# Shaping a minibinder for a HicB-like antitoxin

A glycine, the one residue with no side chain, leaves a dip in a helix of our target, a HicB-like antitoxin domain-containing protein from the Microgenomates group. That helix and the neighbouring strands form the site for a helical minibinder of 65 residues.

Target sequence: MKTSILRYNVIIRKENRTFIAYVPSLGISDFGKTLEEAKRHVREAITCHIEGLIKTATEVPPPDAEEYYISYAEIPVPAGIKFAF

Starting binder: PPEERREAYREMREAVLERAIRRLEEGASPGFVREMLEPYEEVFKILGIDLEEFLRLVEERRAAQ

In silico complex, binder last:
């Protein structure tokens, strides 16, 4: 009897005083009042989501690569540009 | 067969509903709850329920506690 480990990247952003965890490869999110809580909640969400995909015979997205990089770019723009909120 | 998968879809719907209600109780905003539910829109459609109807179910379940 053998199990496999699936790895999915989690991106966490802080909004006001809470943390939102997002899983790009699955498109799902969860929430916590602390970073650790958000990580725990999203792990539970991933587990439930994958179980649902299996039970519905839906294709399970492949695991994420072990290396993953996030960066930013700074673009100069004219002053006074209005932004959508 | 569609009927066997339909029960699995109902199970997914219930799990997502329960999770959303729990997050609301823990202080998540309604906007975040919408974000939680968006990836399941196709599951809702298969069950004959759109996203707005599902959001009403979340509100009803929350109010019933």

Every structure and outcome here is a computational prediction, with no experiment to confirm it. Each round makes one mutation in the baseline, the best design so far, and only a mutation that improves on it is carried forward.

## Along the target's helix

What happens with M12→F, which puts an aromatic ring on the binder's first helix? The predicted effect is strongly negative. The methionine lies against the target's G52, whereas the phenylalanine variant cannot be placed on the target with any confidence. A rigid ring may be harder to accommodate than a flexible chain, at least in this version of the binder.

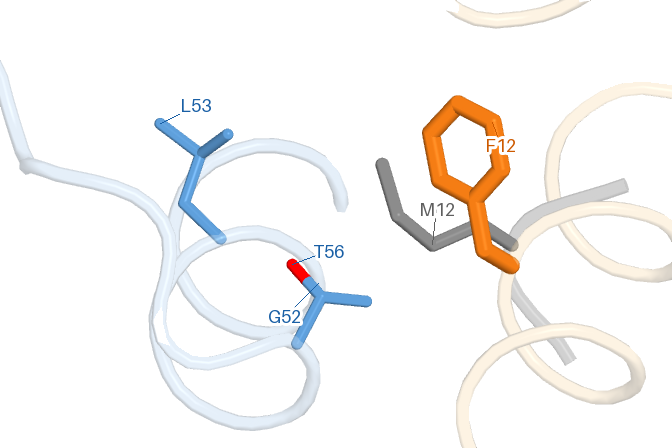
Binder M12→F, laid onto the earlier design's pose, with the old side chain gray, the new one orange and target G52, L53 and T56 blue. Dashes in these pictures mark polar contacts in a single prediction; the text follows the consensus of the predictions, so the two can differ.

One turn along the same helix, does V16→L make a difference? The modelled interaction gets stronger, and L16 joins the baseline. Neither side chain touches the target steadily. Elsewhere, binder F32 trades target S29 and D30 for E15, and binder E35 loses its hydrogen bond to target S29. These shifts do not explain the gain, though leucine favors helices more than valine does and may steady this one.

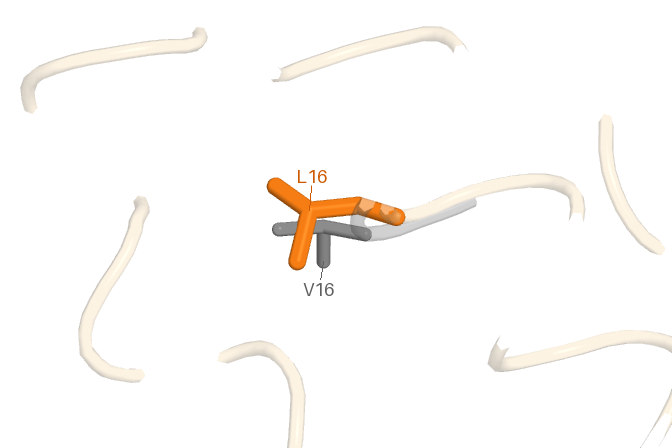
Binder V16→L, with no target residue near enough to draw.

How does the binder respond to Y9→T, earlier in the first helix? Its modelled interaction becomes much weaker. The tyrosine rests against the target's T56, and with threonine no reliable arrangement of the complex emerges. The short, branched side chain probably lacks the reach of the ring, and it is less suited to a helix.

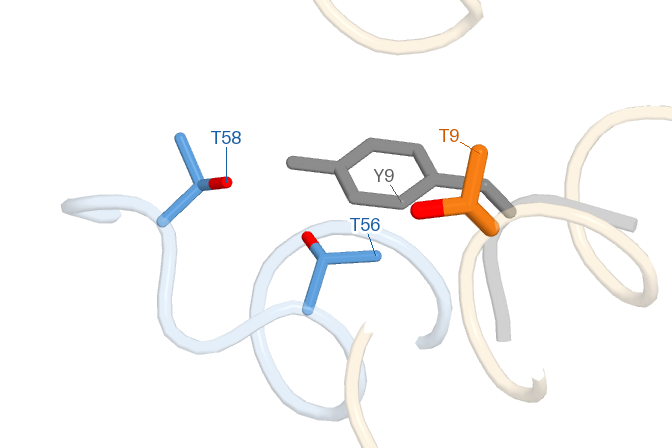
Binder Y9→T beside target T56 and T58.

What about Y40→F, which removes a hydroxyl from a binder loop? The predicted effect is large and negative. Y40 touches target I28 and H49 and forms a hydrogen bond to the histidine, while the variant has no dependable position on the target. Since phenylalanine keeps the ring, the missing hydrogen bond is the likely cause.

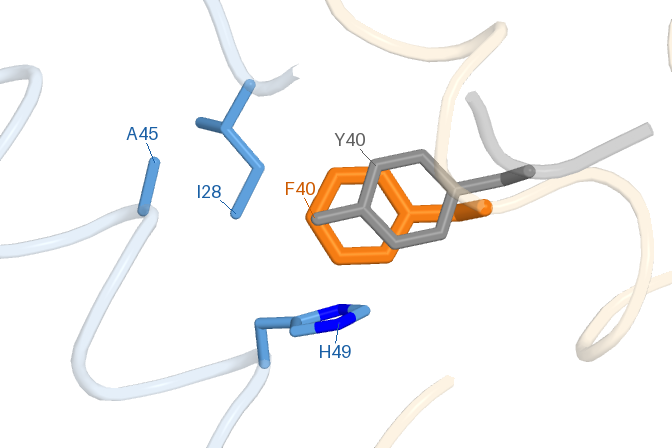
Binder Y40→F with target I28, A45 and H49.

## Around the target's strands

Does R34→K, exchanging one positive side chain for another in the binder's second helix, matter? The predicted effect is neutral, so R34 stays. Neither residue holds a lasting contact with the target, and the charge is unchanged.

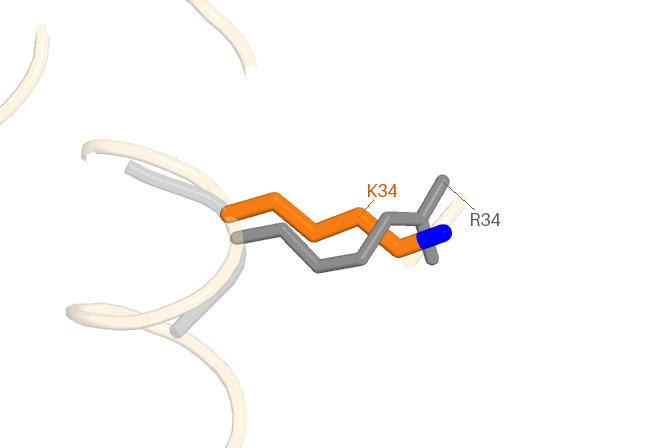
Binder R34→K, with no target residue within drawing distance.

What does R23→Y do near the end of the first helix? It greatly weakens the modelled interaction. The arginine lies against target D30 and H41, making a salt bridge with the aspartate and a hydrogen bond with the histidine. With tyrosine, the binder's placement becomes uncertain. The ring can pack and its hydroxyl can hydrogen bond, but it lacks the positive charge that D30 presumably favors.

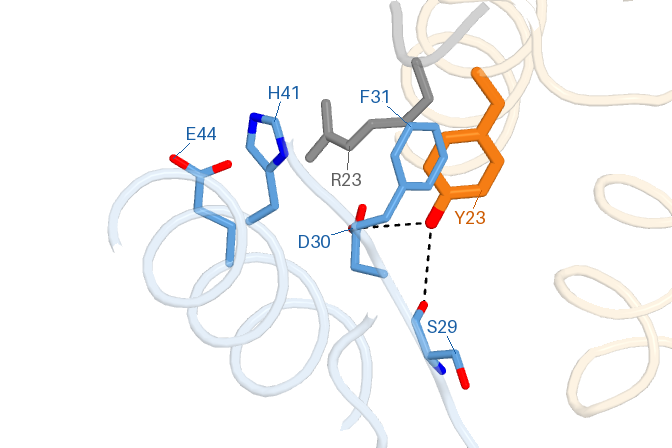
Binder R23→Y among target S29, D30, F31, H41 and E44.

Back on the second helix, what follows from E35→N? The modelled interaction is about as strong as before, and the baseline keeps E35. The glutamate's salt bridge with target R13 gives way to a faint contact with S29, while binder F32 returns from target E15 to S29 and D30. Either that salt bridge contributes little, as is common for exposed ones, or the new packing offsets its loss.

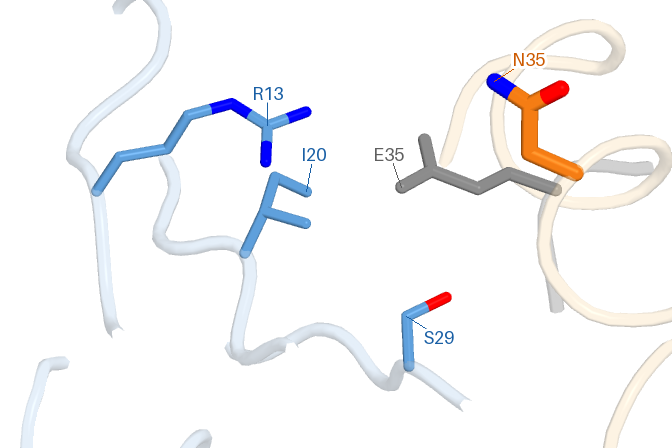
Binder E35→N near target R13, I20 and S29.

And if the next residue is shortened, with M36→A? Here the predicted effect is negative. Methionine only grazes target S29 and D30, and alanine only grazes S29 and F31. Binder R22 and R23 gain salt bridges to target E44, and binder F32 reaches target T18, but R23 stops packing against target D30. This mixed picture gives no clear cause, though methionine may help support the binder's own fold.

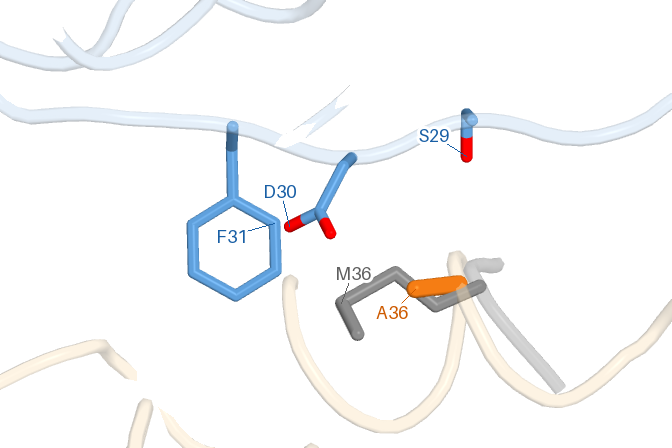
Binder M36→A alongside target S29, D30 and F31.

## The binder's first helix and the loop beyond it

What does M12→F do in a baseline that carries L16? This time the modelled interaction gets stronger, and F12 is kept. Where methionine meets only target G52, the ring covers C48, H49 and G52, plausibly filling the dip over the glycine. Binder A8 gains target T56, binder R19 gains target C48, and binder R22 forms a salt bridge with target E44, although binder F32, P39 and Y40 each lose some packing.

Only V16→L separates this variant from that of the first round, so the ring's effect depends on its neighbour one turn away. A mutation rejected in one background can deserve another try after a nearby change.

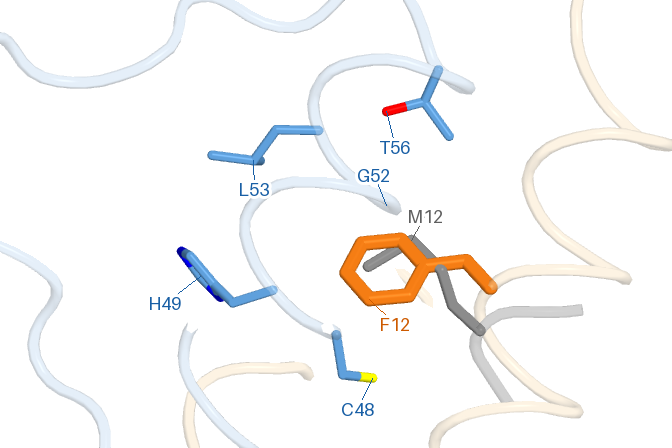
Binder M12→F with target C48, H49, G52, L53 and T56.

In the loop after the first helix, how does A28→V fare? There is essentially no predicted change, and A28 remains. Both side chains sit against target F31. Binder E35 picks up a contact with that ring as binder R23 loses one, and binder R19 leaves target C48. There appears to be room for valine but little to gain from it.

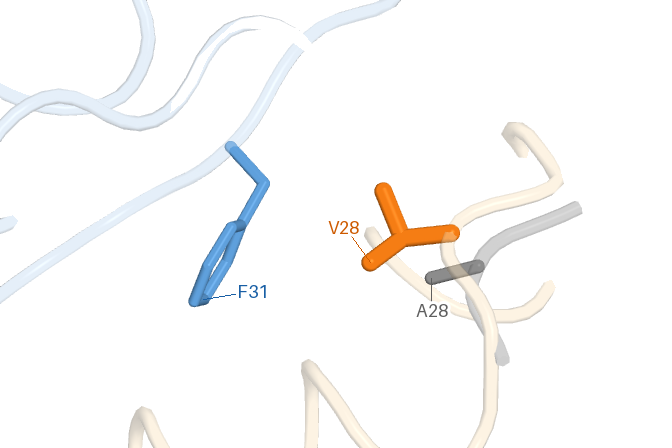
Binder A28→V next to target F31.

What if R23→Q puts a neutral, polar side chain on the first helix? The predicted effect is sharply negative. In this baseline, the arginine touches target D30, F31 and H41, hydrogen bonds to H41 and forms salt bridges with D30 and E44. Glutamine manages only a hydrogen bond to D30 and packing against F31. Binder R22 leaves target E44 for D30 and H41, as though filling the vacancy, which suggests that this acidic patch wants a positive charge.

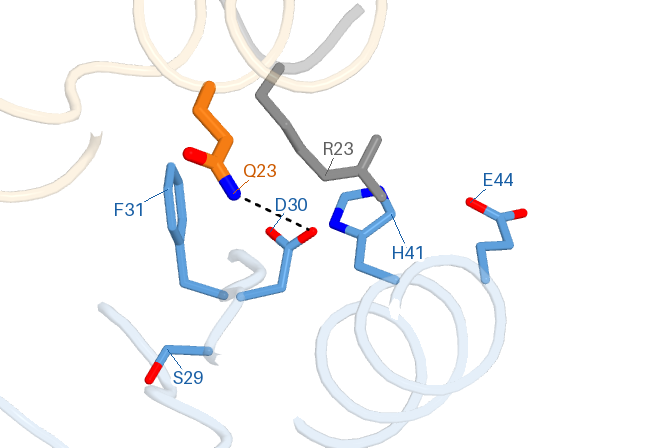
Binder R23→Q surrounded by target S29, D30, F31, H41 and E44.

Toward the other end of the helix, what comes of adding a hydroxyl with A8→S? The modelled interaction gets far weaker. Alanine nestles against target K55 and T56, and the serine variant finds no convincing fit. A hydroxyl may be costly to bury there, and serine is also a poorer helix former.

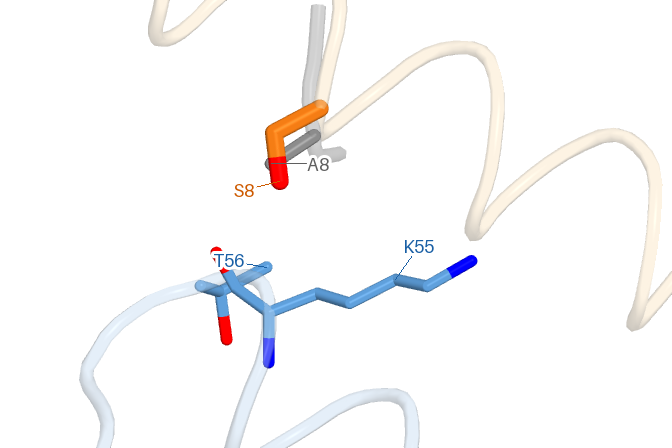
Binder A8→S, laid onto the earlier design's pose, by target K55 and T56.

How does a charge reversal, R23→E, play out? Its predicted effect is heavily negative. The arginine's network with target D30, F31, H41 and E44 gives way to a complex too uncertain to interpret. Glutamate would probably be repelled by D30 and E44, and like tyrosine and glutamine it removes the positive charge.

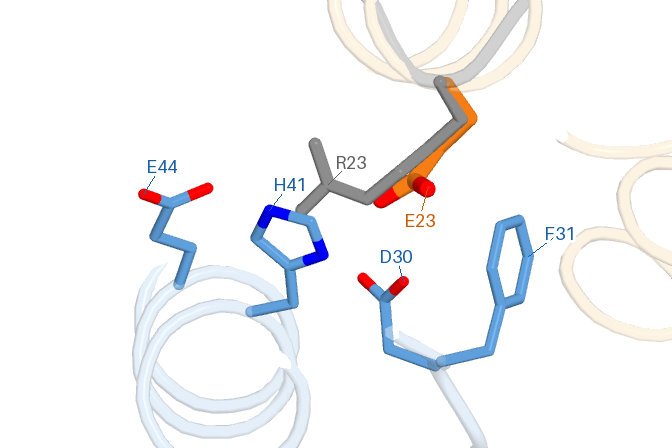
Binder R23→E, overlaid on the earlier design's pose, with target D30, F31, H41 and E44.

## Across the middle and out to the edges

What happens when P39→Y changes the loop after the second helix? A much weaker modelled interaction results. Proline rests on target I28, while the tyrosine variant cannot be positioned reliably. The loop may need proline's restricted backbone, perhaps to orient binder Y40, or the large ring may simply not fit.

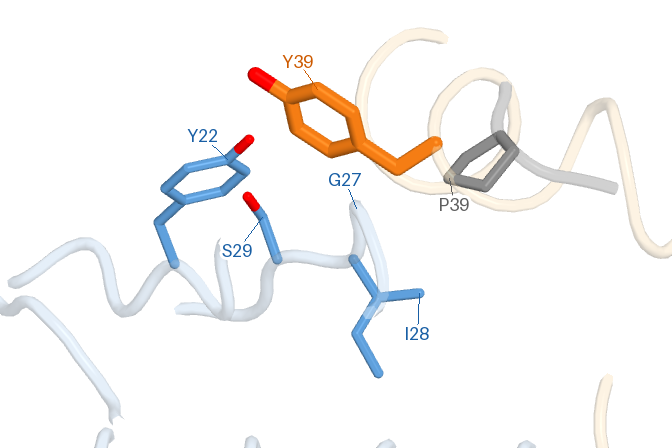
Binder P39→Y near target Y22, G27, I28 and S29.

What about R19→L, trading charge for a hydrophobic side chain on the first helix? The predicted effect is positive, and L19 enters the baseline. Leucine gives up the arginine's salt bridge to target D30 but keeps its packing against A45 and C48. Binder F12 now reaches target T56, binder L16 meets target C48, and binder R23 moves its hydrogen bond to the backbone of target H41. Leucine probably suits the nonpolar alanine and cysteine better, while target D30 still has binder R23 as a partner.

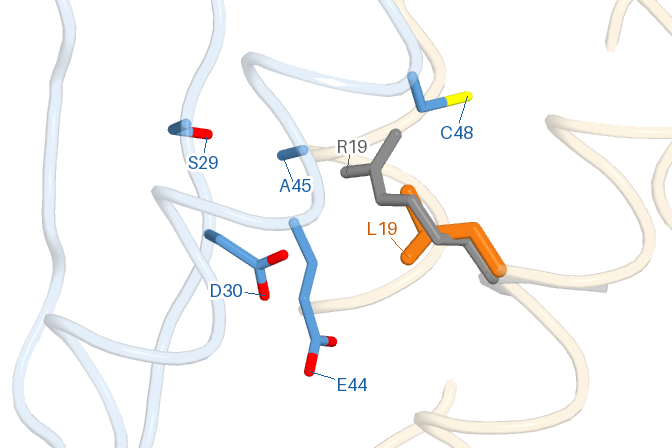
Binder R19→L among target S29, D30, E44, A45 and C48.

Does the opposite kind of exchange, F32→K on the second helix, change things? The modelled interaction holds roughly level, so F32 is retained. The ring touches target T18, I20 and F31. Lysine keeps I20 and F31, presumably through its hydrocarbon stem, and adds a salt bridge to target E15, while binder L19 slips off target C48. The gains and losses seem to cancel.

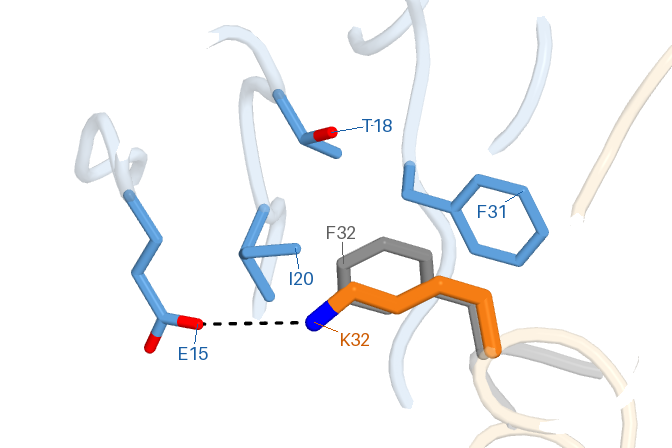
Binder F32→K with target E15, T18, I20 and F31.

Over on the binder's fourth helix, what does R56→Q bring? The predicted effect is strongly negative. R56 has no stable contact with the target, yet the variant yields no trustworthy complex, so interface contacts cannot explain the result. The arginine might stabilize the binder itself.

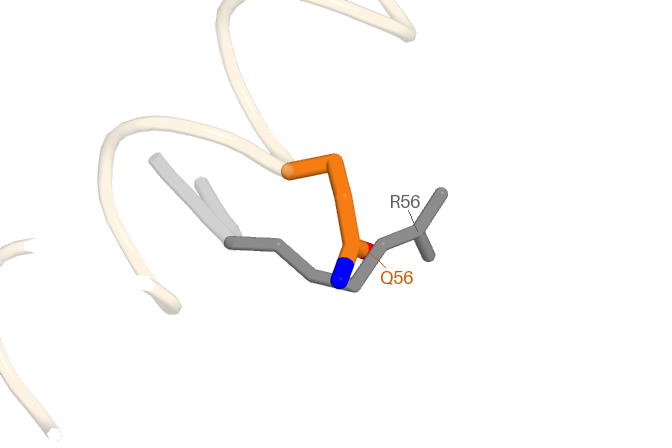
Binder R56→Q, with no target residue close enough to appear.

How does the binder take Y40→A, which trims a loop side chain to a methyl group? The modelled interaction weakens greatly. Tyrosine packs against target H49 and hydrogen bonds to it, whereas alanine scarcely reaches it. Binder F12 gains target L53, binder L16 gains target H49, and contacts along the strands shuffle, without making up the loss. Alanine and phenylalanine both lack the hydroxyl, again pointing to the hydrogen bond.

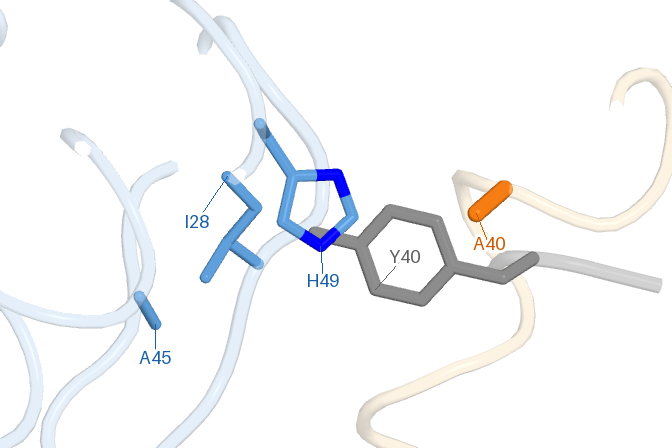
Binder Y40→A beside target I28, A45 and H49.

## The interface as a whole

The best design carries V16→L, M12→F and R19→L. Its modelled interaction is far stronger than that of the starting binder, and its interface is predicted with confidence.

Final binder: PPEERREAYREFREALLELAIRRLEEGASPGFVREMLEPYEEVFKILGIDLEEFLRLVEERRAAQ

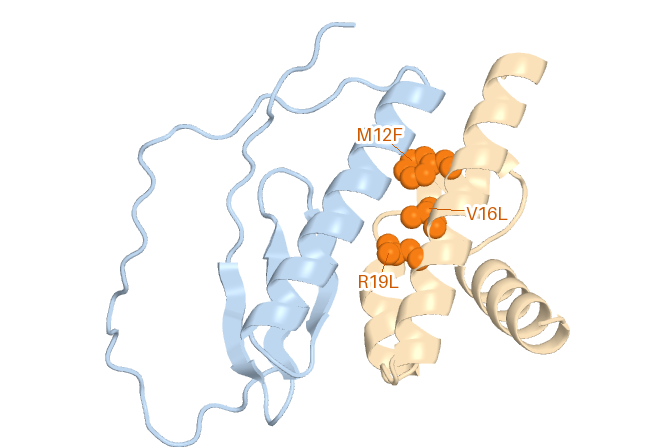
The final complex, with the target pale blue, the binder pale orange and the side chains changed by M12→F, V16→L and R19→L as orange spheres.

The predictions favor a hydrophobic stripe on the binder's first helix: F12 over target H49, G52 and T56, with L16 and L19 covering target C48 and A45. The ring helps with leucine at binder position 16 and hurts with valine there. Beside this stripe, target K55 and T56 appear to want the small, nonpolar A8 and the large, aromatic Y9 from the binder.

They also favor specific polar partners: arginine at binder position 23 for target D30, E44 and H41, and tyrosine at position 40 for target H49, preceded by proline. Avoid removing that charge or that hydroxyl, or putting small polar residues at positions 8 and 9. Binder positions 28, 32, 34 and 35 tolerate the mutations tried, but M36 and R56 are best kept, since even a residue with little or no target contact can matter to the predicted interaction.